Client: The target is UPF0235 protein EYQ54_06265 from a Myxococcales bacterium: MADFPIPKSSPPEPPSASALHVESGPDWVGFWIHVTPRARQERIRGCHGDALRVAVKEPPVGGKANRACQALLAQALGVPRAAIDLDPAARGRRKRVRAHGDPEQLRIRLGALAARARLG

The starting antibody Fv, numbered sequentially along each chain, is: VH: QVQLVQSGGGVVQPRRSLRLSCAASGFTFSKYYMHWVRQAPGKGLEWVAVIFYSGSRTYYADSVKGRFTVSRDNSKNTLYLQMNSLRAEDTSVYYCARLAWGGFGSGDYYEYIDTWGQGTLVTVSS VL: QPVLTQPPSASGSPGQRVTISCSGSSSFSSMDYVNWYQQLPGTAPKLLIYSANKRPSGVPDRFSGSKSGTSASLAISGLQSEDEAVYYCAAEPGLFSRGEVFGGGTKLTVL

This is the structural model for those sequences.
């Protein structure tokens, strides 16, 4: 296996590859989330497999956790709540999300969220 | 100064059509989600429709779905509401409305209508 | 059907405190982002309170908001004659809501 030379003034190491798979359309991005309901704090941080970790305080009943996810994703991605769709066909804690907006900007924001260290 | 100036109202018969216009000035129109909200005489406010900043997505209240179409022309800074198959219960003052949103992080997030047009009366009578 | 319920009317004398309630039907899980709009006679609505308890620039501090569970309240202290208006609470219900649901409005009379 051939070694590649490293420049004298090496740039910082590239960030670790995110496990998050992001599907892009003309005005949207699609990705998986893994939802932790009844959390003590609401947060979006890191990945559970190929899914973005999303913790919400709301219980997993009556659509409450889903609405809390919509609101939290809207905040983290910088879009109105109307721009966040969750796919109801996904069962359990794993949910498909489509976020509408500028795909380049949304992909950058998703990458930053996926790369964050998980807080306990 | 942010302004929304409306036009296109009037008196029409049932099952006829009408198109409302809302001219925006004082802000970058193409960066904002826009809404229509209506108010029947002597009644409260009812959300009607939203259109995304690019015009790529629209959503409607069940009461108007299939009959009303919201659209925008970002080159003319104008929002439209095409109202087809009008009914007596559509009689209202119609407001165009600008959505403001921001504040990233828990406790700082906001989303509300920060600017309303002056309102346009549509009367549907036989 | 998501519904926000407000009393149809409220009244108070100048200088007094009045409160206006807003109750969400089962479609609502919280009032964290409820907004309040003031509509003076013959005018378009204007934002008064956002995110349950925050005032935009230019709204006097005698207007305040609070929330508890699926209910919210607008309080007006030091009531003045120019506060005579209709007050609407507004919130987005459940998943896939794309716009605000408005309460029925409370007509405030200053006696």
């Amino acid at each position: 296996m051939a070694d590649f030379p490293i420049p004298k003034s090496s740039p910082p190491e590239p960030p670790s590859a995110s496990a998050l798979h992001v599907e892009s359309g003309p005005d949207w991005v699609g990705f998986w989330i893994h939802v932790t309901p009844r959390a003590r704090q609401e947060r979006i941080r890191g990945c559970h497999g190929d899914a973005l970790r999303v913790a919400v305080k709301e219980p997993p009943v009556g659509g409450k956790a889903n609405r809390a996810c919509q609101a939290l994703l809207a905040q983290a991605l910088g879009v109105p709540r109307a721009a966040i769709d969750l796919d109801p066909a996904a069962r359990g804690r794993r949910k498909r999300v489509r976020a509408h907006g500028d795909p380049e900007q949304l992909r950058i924001r998703l990458g930053a969220l996926a790369a964050r260290a998980r807080l306990g | 100064q942010v302004q929304l100036v409306q036009s296109g109202g009037g008196v029409v018969q049932p099952r006829r059509s009408l198109r409302l216009s809302c001219a925006a000035s004082g802000f970058t129109f193409s960066k904002y989600y826009m809404h229509w909200v209506r108010q029947a005489p002597g009644k409260g406010l009812e959300w009607v429709a939203v259109i995304f900043y690019s015009g790529s997505r629209t959503y409607y209240a069940d009461s108007v779905k299939g009959r009303f179409t919201v659209s925008r022309d970002n080159s003319k800074n104008t929002l439209y509401l095409q109202m087809n198959s009008l009914r007596a219960e559509d009689t209202s003052v119609y407001y165009c409305a600008r959505l403001a949103w921001g504040g990233f992080g828990s406790g700082d997030y906001y989303e509300y209508i920060d600017t309303w047009g002056q309102g346009t009366l549509v009367t549907v009578s036989s | 059907q998501p519904v926000l319920t407000q009393p149809p009317s409220a009244s108070g004398s100048p200088g007094q405190r009045v409160t206006i309630s807003c109750s969400g039907s089962s479609s609502f899980s919280s009032m964290d982002y409820v907004n309040w709009y003031q509509q003076l006679p013959g005018t378009a609505p204007k934002l008064l309170i956002y995110s349950a308890n925050k005032r935009p620039s230019g709204v006097p501090d005698r207007f305040s908001g609070s929330k508890s569970g699926t209910s919210a309240s607008l309080a007006i202290s030091g009531l003045q004659s120019e506060d005579e208006a209709v007050y609407y609470c507004a919130a987005e219900p459940g998943l896939f809501s794309r716009g605000e649901v408005f309460g029925g409005g409370t007509k405030l009379t200053v006696l």

Consultant: Every structure and outcome here is inferred by computation, not measured.

Client: Suppose VH Y33P were present. Would predicted binding become poorer?

Consultant: Yes, far poorer. This CDR-H1 tyrosine rests against target P80, and with proline the complex cannot be modelled reliably. Losing the aromatic face and constraining the backbone could both contribute.

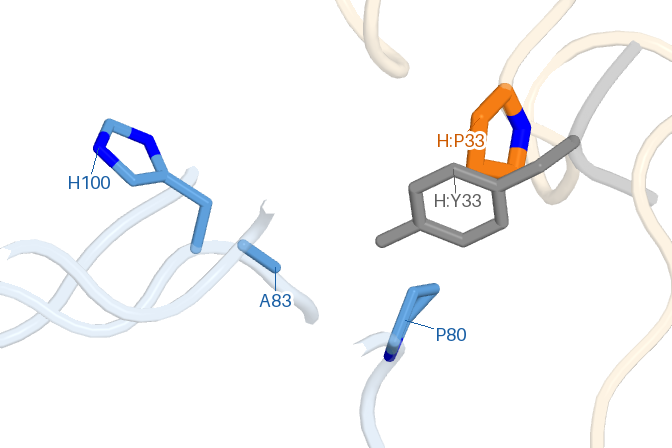
VH Y33P near target P80, A83 and H100, with the old side chain gray, the new one orange and target residues blue. Dashes in these pictures mark polar contacts in a single prediction; the text goes by what most predictions agree on, which may be fewer bonds.

Client: Does VH Y109F, in CDR-H3, help or hurt?

Consultant: It is predicted to hurt. The tyrosine lies against target Q75, while phenylalanine leaves the binding arrangement uncertain. The missing hydroxyl may matter, though the tyrosine shows no hydrogen bond to the target.

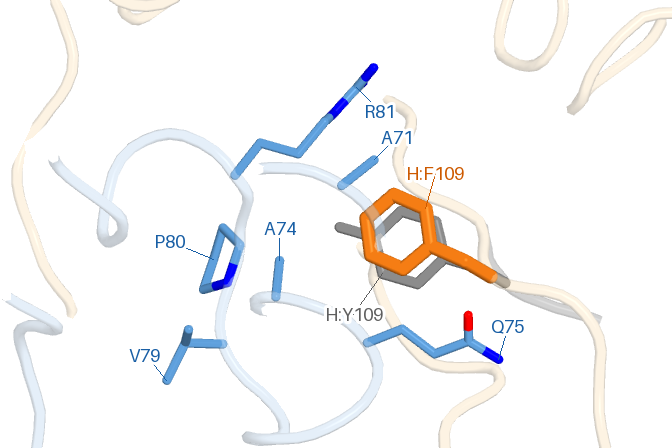
VH Y109F near target Q75, P80 and R81.

Client: Is the VH W101H variant predicted to strengthen or weaken binding?

Consultant: To strengthen it, so this becomes the running best. Histidine keeps tryptophan's contacts with target V79 and P80 but gives up its hydrogen bond to the G78 backbone. A smaller ring may sit more comfortably against this loop.

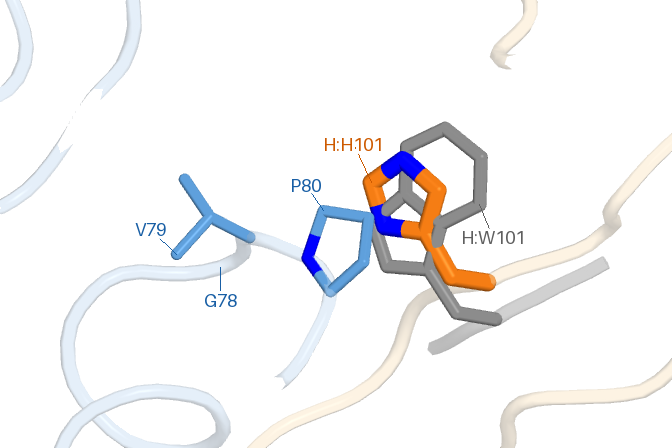
VH W101H near target G78, V79 and P80.

Client: Are VH Y59S and VL F96Y together expected to increase affinity?

Consultant: No, a decrease is expected. Serine loses a light touch on target A82 and D85, while the VL ring still meets target P88. Other contacts shift both ways, including a lost hydrogen bond from VH Y53 to the target D102 backbone. Neither replacement can be singled out.

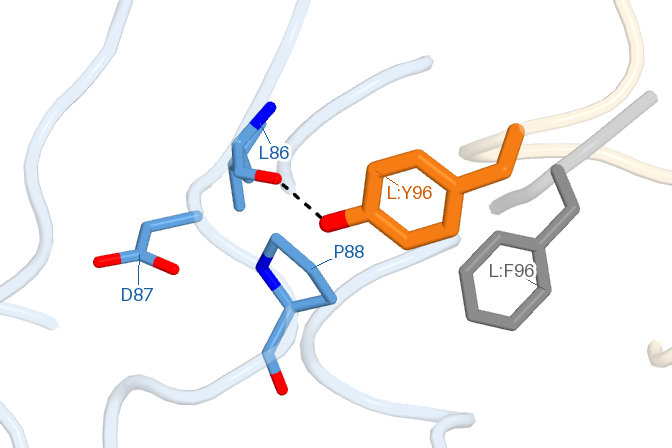
VL F96Y near target L86, D87 and P88.

Client: Suppose we had VH Y33V and Y53S. Would the modelled binder be poorer?

Consultant: Yes, much poorer, with no dependable placement. Gone are the rings against target P80 and G101, and the tyrosine that hydrogen-bonds to the D102 backbone. Small side chains probably leave this surface uncovered.

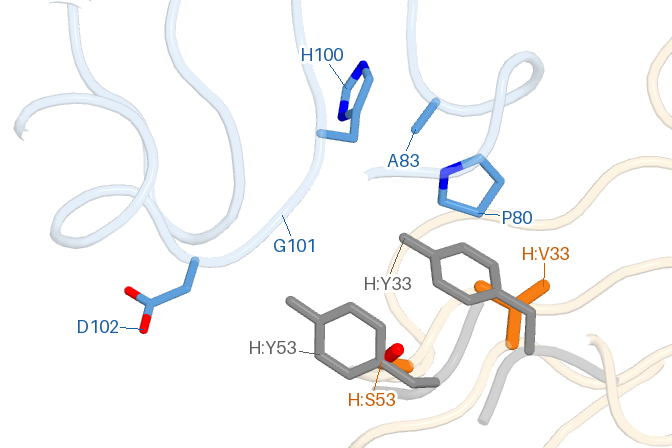
VH Y33V and Y53S near target P80, G101 and D102.

Client: Do VH Y59Q and VL L95V help or hurt?

Consultant: They are predicted to hurt badly, leaving the complex unresolved. VH Y59 only grazes target A82 and D85, whereas VL L95 nestles against the target helix at N66 and R67. Valine may be too short, but the effects aren't separated.

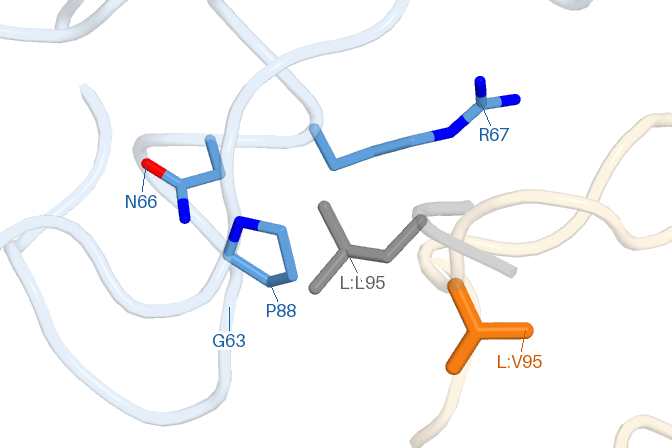
VL L95V near target N66, R67 and P88.

Client: Is VH Y33F with VL S29T predicted to strengthen or weaken binding?

Consultant: To strengthen it, and both join the running best. Phenylalanine keeps target P80 and adds A83, a nonpolar patch that plausibly suits a ring without a hydroxyl. Threonine brushes target K64 and R67, where serine brushed E58 and R67. VH Y53 loses its hydrogen bond to target D102. The credit belongs to the pair.

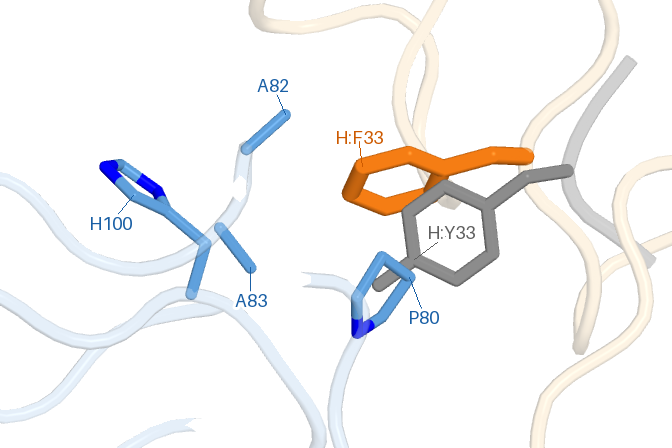
VH Y33F near target P80, A82 and A83.

Client: Is VL R98K expected to increase affinity?

Consultant: Yes, an increase is expected, and it enters the running best. Like arginine, this CDR-L3 lysine forms a salt bridge with target D85 and a hydrogen bond to the A82 backbone. VL L95 now reaches target P88, so the loop may settle better around the slimmer side chain.

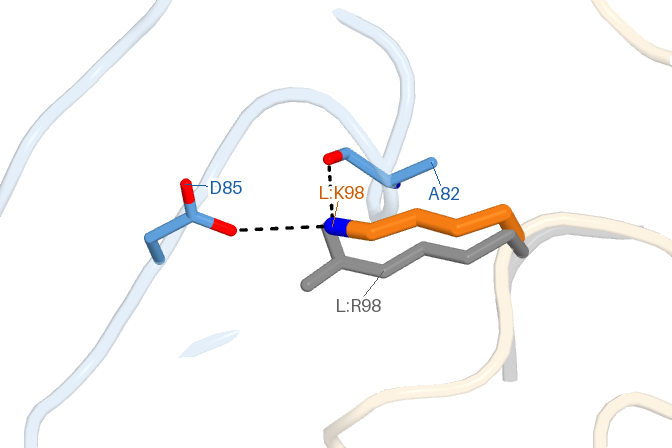
VL R98K near target A82 and D85.

Client: Suppose VH Y53G and F104L were present. Would predicted binding be poorer?

Consultant: Yes, poorer. Glycine abandons target G101. Leucine keeps target R109 but loses phenylalanine's reach to A76 and G78, and VL Y33 slips off target A71. Either lost ring could be responsible.

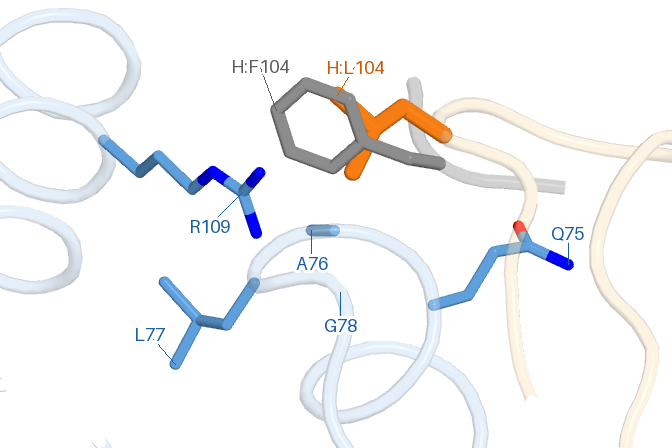
VH F104L near target A76, G78 and R109.

Client: Do VH G107K and VL G94A help or hurt?

Consultant: The prediction is that they hurt. The glycines' backbones hydrogen-bond to target Q75 and R67, respectively. Lysine makes no lasting contact and alanine merely skims R67, although VL P93 picks up a backbone bond to it. Side chains may disturb these close approaches.

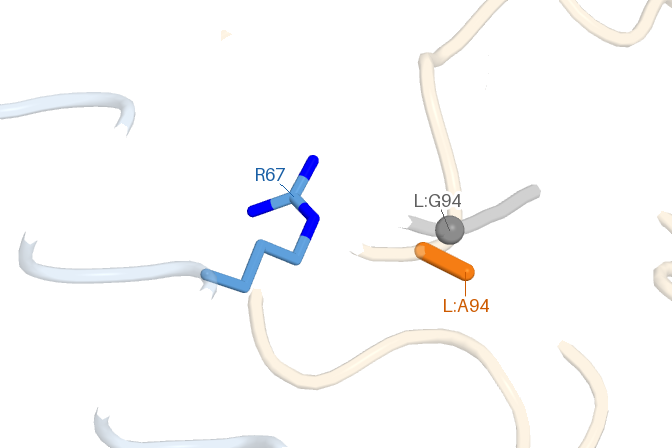
VL G94A near target R67.

Client: Is VL Y33F with VL K98R predicted to strengthen or weaken binding?

Consultant: To weaken it. Phenylalanine keeps target R81 but loses A71, arginine preserves the links to A82 and D85, and surrounding hydrogen bonds rearrange. Undoing the favorable lysine probably contributes, so the phenylalanine's own effect is unclear.

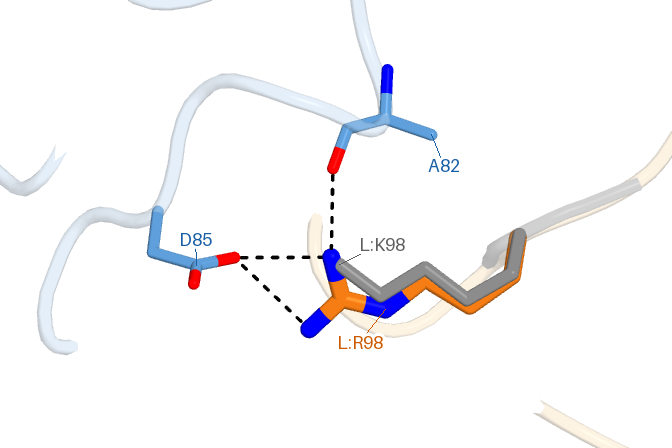
VL K98R near target A82 and D85.

Client: Are VH Y53F and Y109S expected to increase affinity?

Consultant: Yes, an increase is expected, making this design the running best. Phenylalanine adds target V79 and P80 to its G101 contact. Serine keeps target Q75 but releases A74 and R81, and a few neighboring contacts also go. Better nonpolar packing or a less crowded CDR-H3 could explain it.

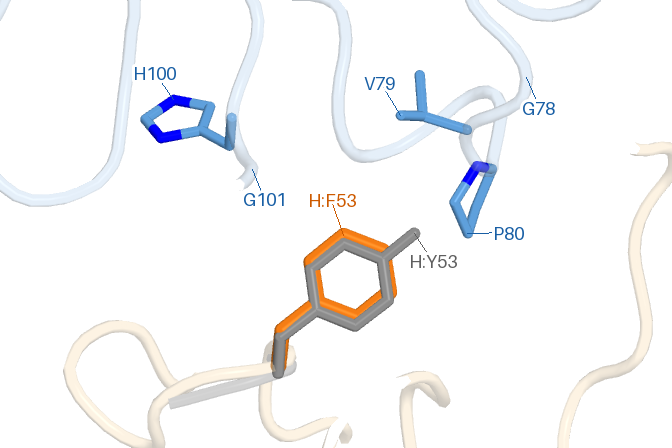
VH Y53F near target V79, P80 and G101.

Client: Suppose VL G99V were present. Would the modelled binder become poorer?

Consultant: No, about as good as before, so the running best stands. Neither residue engages the target consistently. VL F96 gains target L86, while VL E92 loses its salt bridge with target R67, perhaps an even trade.

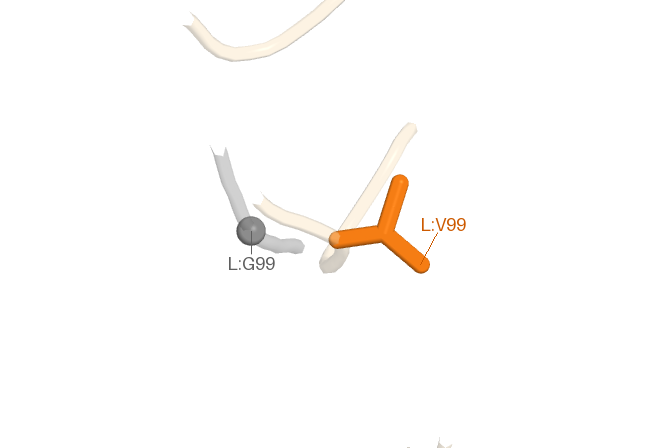
VL G99V, with no target residue close enough to draw.

Client: Does the reversion VH F53Y help or hurt?

Consultant: Neither, by prediction, and phenylalanine stays. Tyrosine keeps target G101 but loses V79 and P80. Those extra contacts apparently add little, which suggests VH Y109S supplied most of the earlier pair's gain.

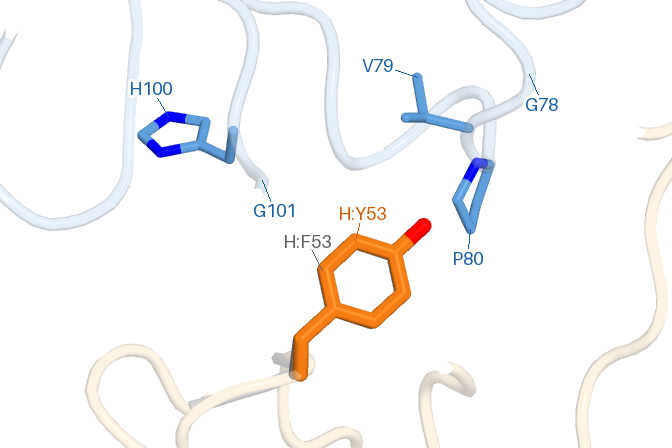
VH F53Y near target V79, P80 and G101.

Client: Is the VL S97V variant predicted to strengthen or weaken binding?

Consultant: Neither; predicted binding stays about the same, and serine is retained. Its faint contact with target A82 disappears, as does the hydrogen bond from VH R57 to target H100. Neither seems essential.

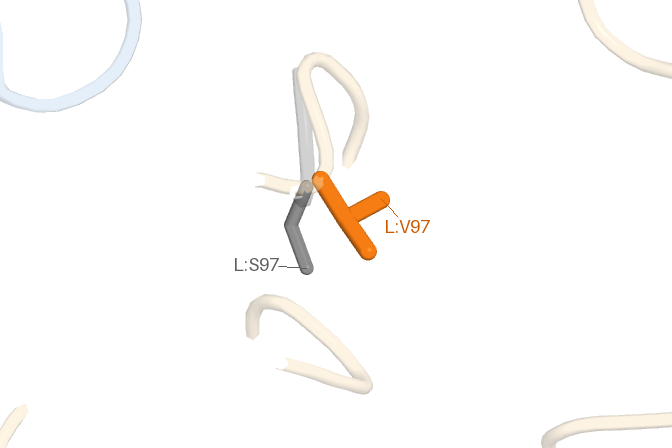
VL S97V, with no target residue close enough to draw.

Client: Are VH F104Y and E111D expected to increase affinity?

Consultant: No, little change is expected, so neither is kept. Tyrosine covers target A76, L77 and R109 as phenylalanine does. The shorter aspartate loses the salt bridge with target R81 but keeps the hydrogen bond to its backbone and the packing against P80 and R81. That bridge may be dispensable, unless the tyrosine compensates.

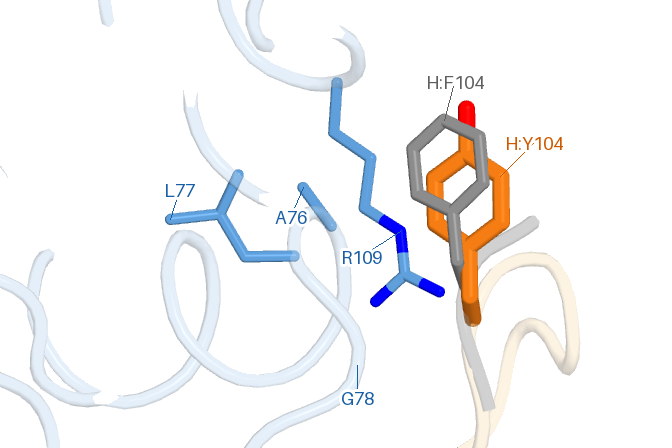
VH F104Y near target A76, L77 and R109.

Client: Suppose VH L99K and VL G94K were present. Would predicted binding be poorer?

Consultant: Yes, poorer. The VH position loses target P80, the VL position loses its slight contact with R67, and VH F104 comes away from target L77 and R109. Lysine seems ill suited both to nonpolar P80 and to positively charged R67, though either could dominate.

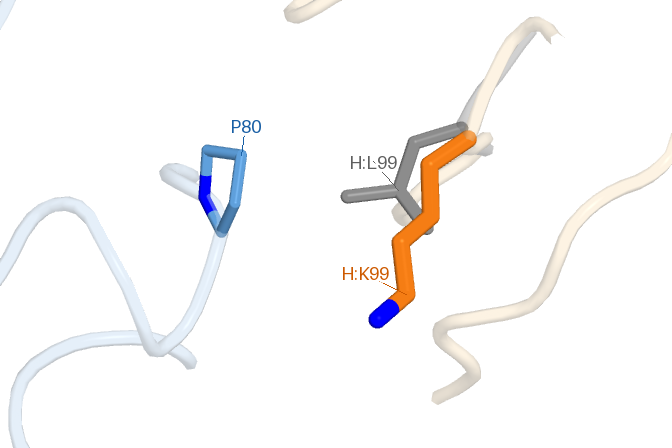
VH L99K near target P80.

Client: Which design is best overall?

Consultant: The one carrying VH Y33F, Y53F, W101H and Y109S with VL S29T and R98K. It is predicted to bind far better than the start, with a confidently modelled interface: VH: QVQLVQSGGGVVQPRRSLRLSCAASGFTFSKYFMHWVRQAPGKGLEWVAVIFFSGSRTYYADSVKGRFTVSRDNSKNTLYLQMNSLRAEDTSVYYCARLAHGGFGSGDSYEYIDTWGQGTLVTVSS VL: QPVLTQPPSASGSPGQRVTISCSGSSSFTSMDYVNWYQQLPGTAPKLLIYSANKRPSGVPDRFSGSKSGTSASLAISGLQSEDEAVYYCAAEPGLFSKGEVFGGGTKLTVL

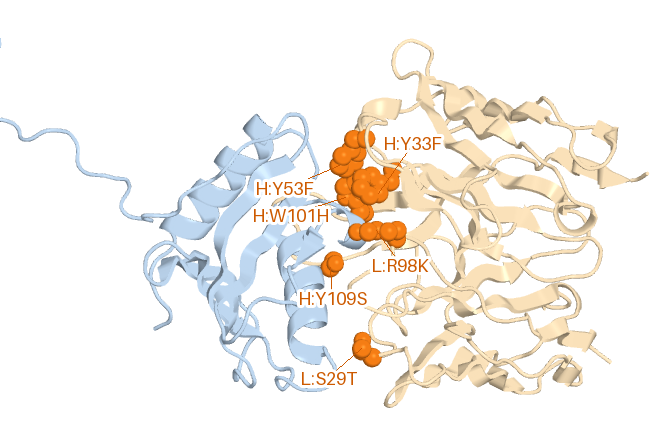
The final complex, with the target pale blue, the binder pale orange and side chains that differ from the start as orange spheres.

Client: What does this target want from a binder?

Consultant: The predictions favor a largely nonpolar cradle around target P80: phenylalanine at VH 33, leucine at VH 99, histidine at VH 101 and either phenylalanine or tyrosine at VH 53. An aromatic at VH 104 covers target A76, L77 and R109, and small, polar serine suits VH 109 beside Q75. VL L95 and F96 extend the packing to target L86 and P88.

Around that core, they favor complementary charges: lysine at VL 98 for target D85, with acidic VH 111 and VL 92 facing R81.

They disfavor proline at VH 33 and phenylalanine at VH 109. On evidence from paired replacements, also avoid removing the rings at VH 33, 53, 59 and 104, shortening VL L95, putting a charge at VH 99, or adding side chains to the glycines at VH 107 and VL 94.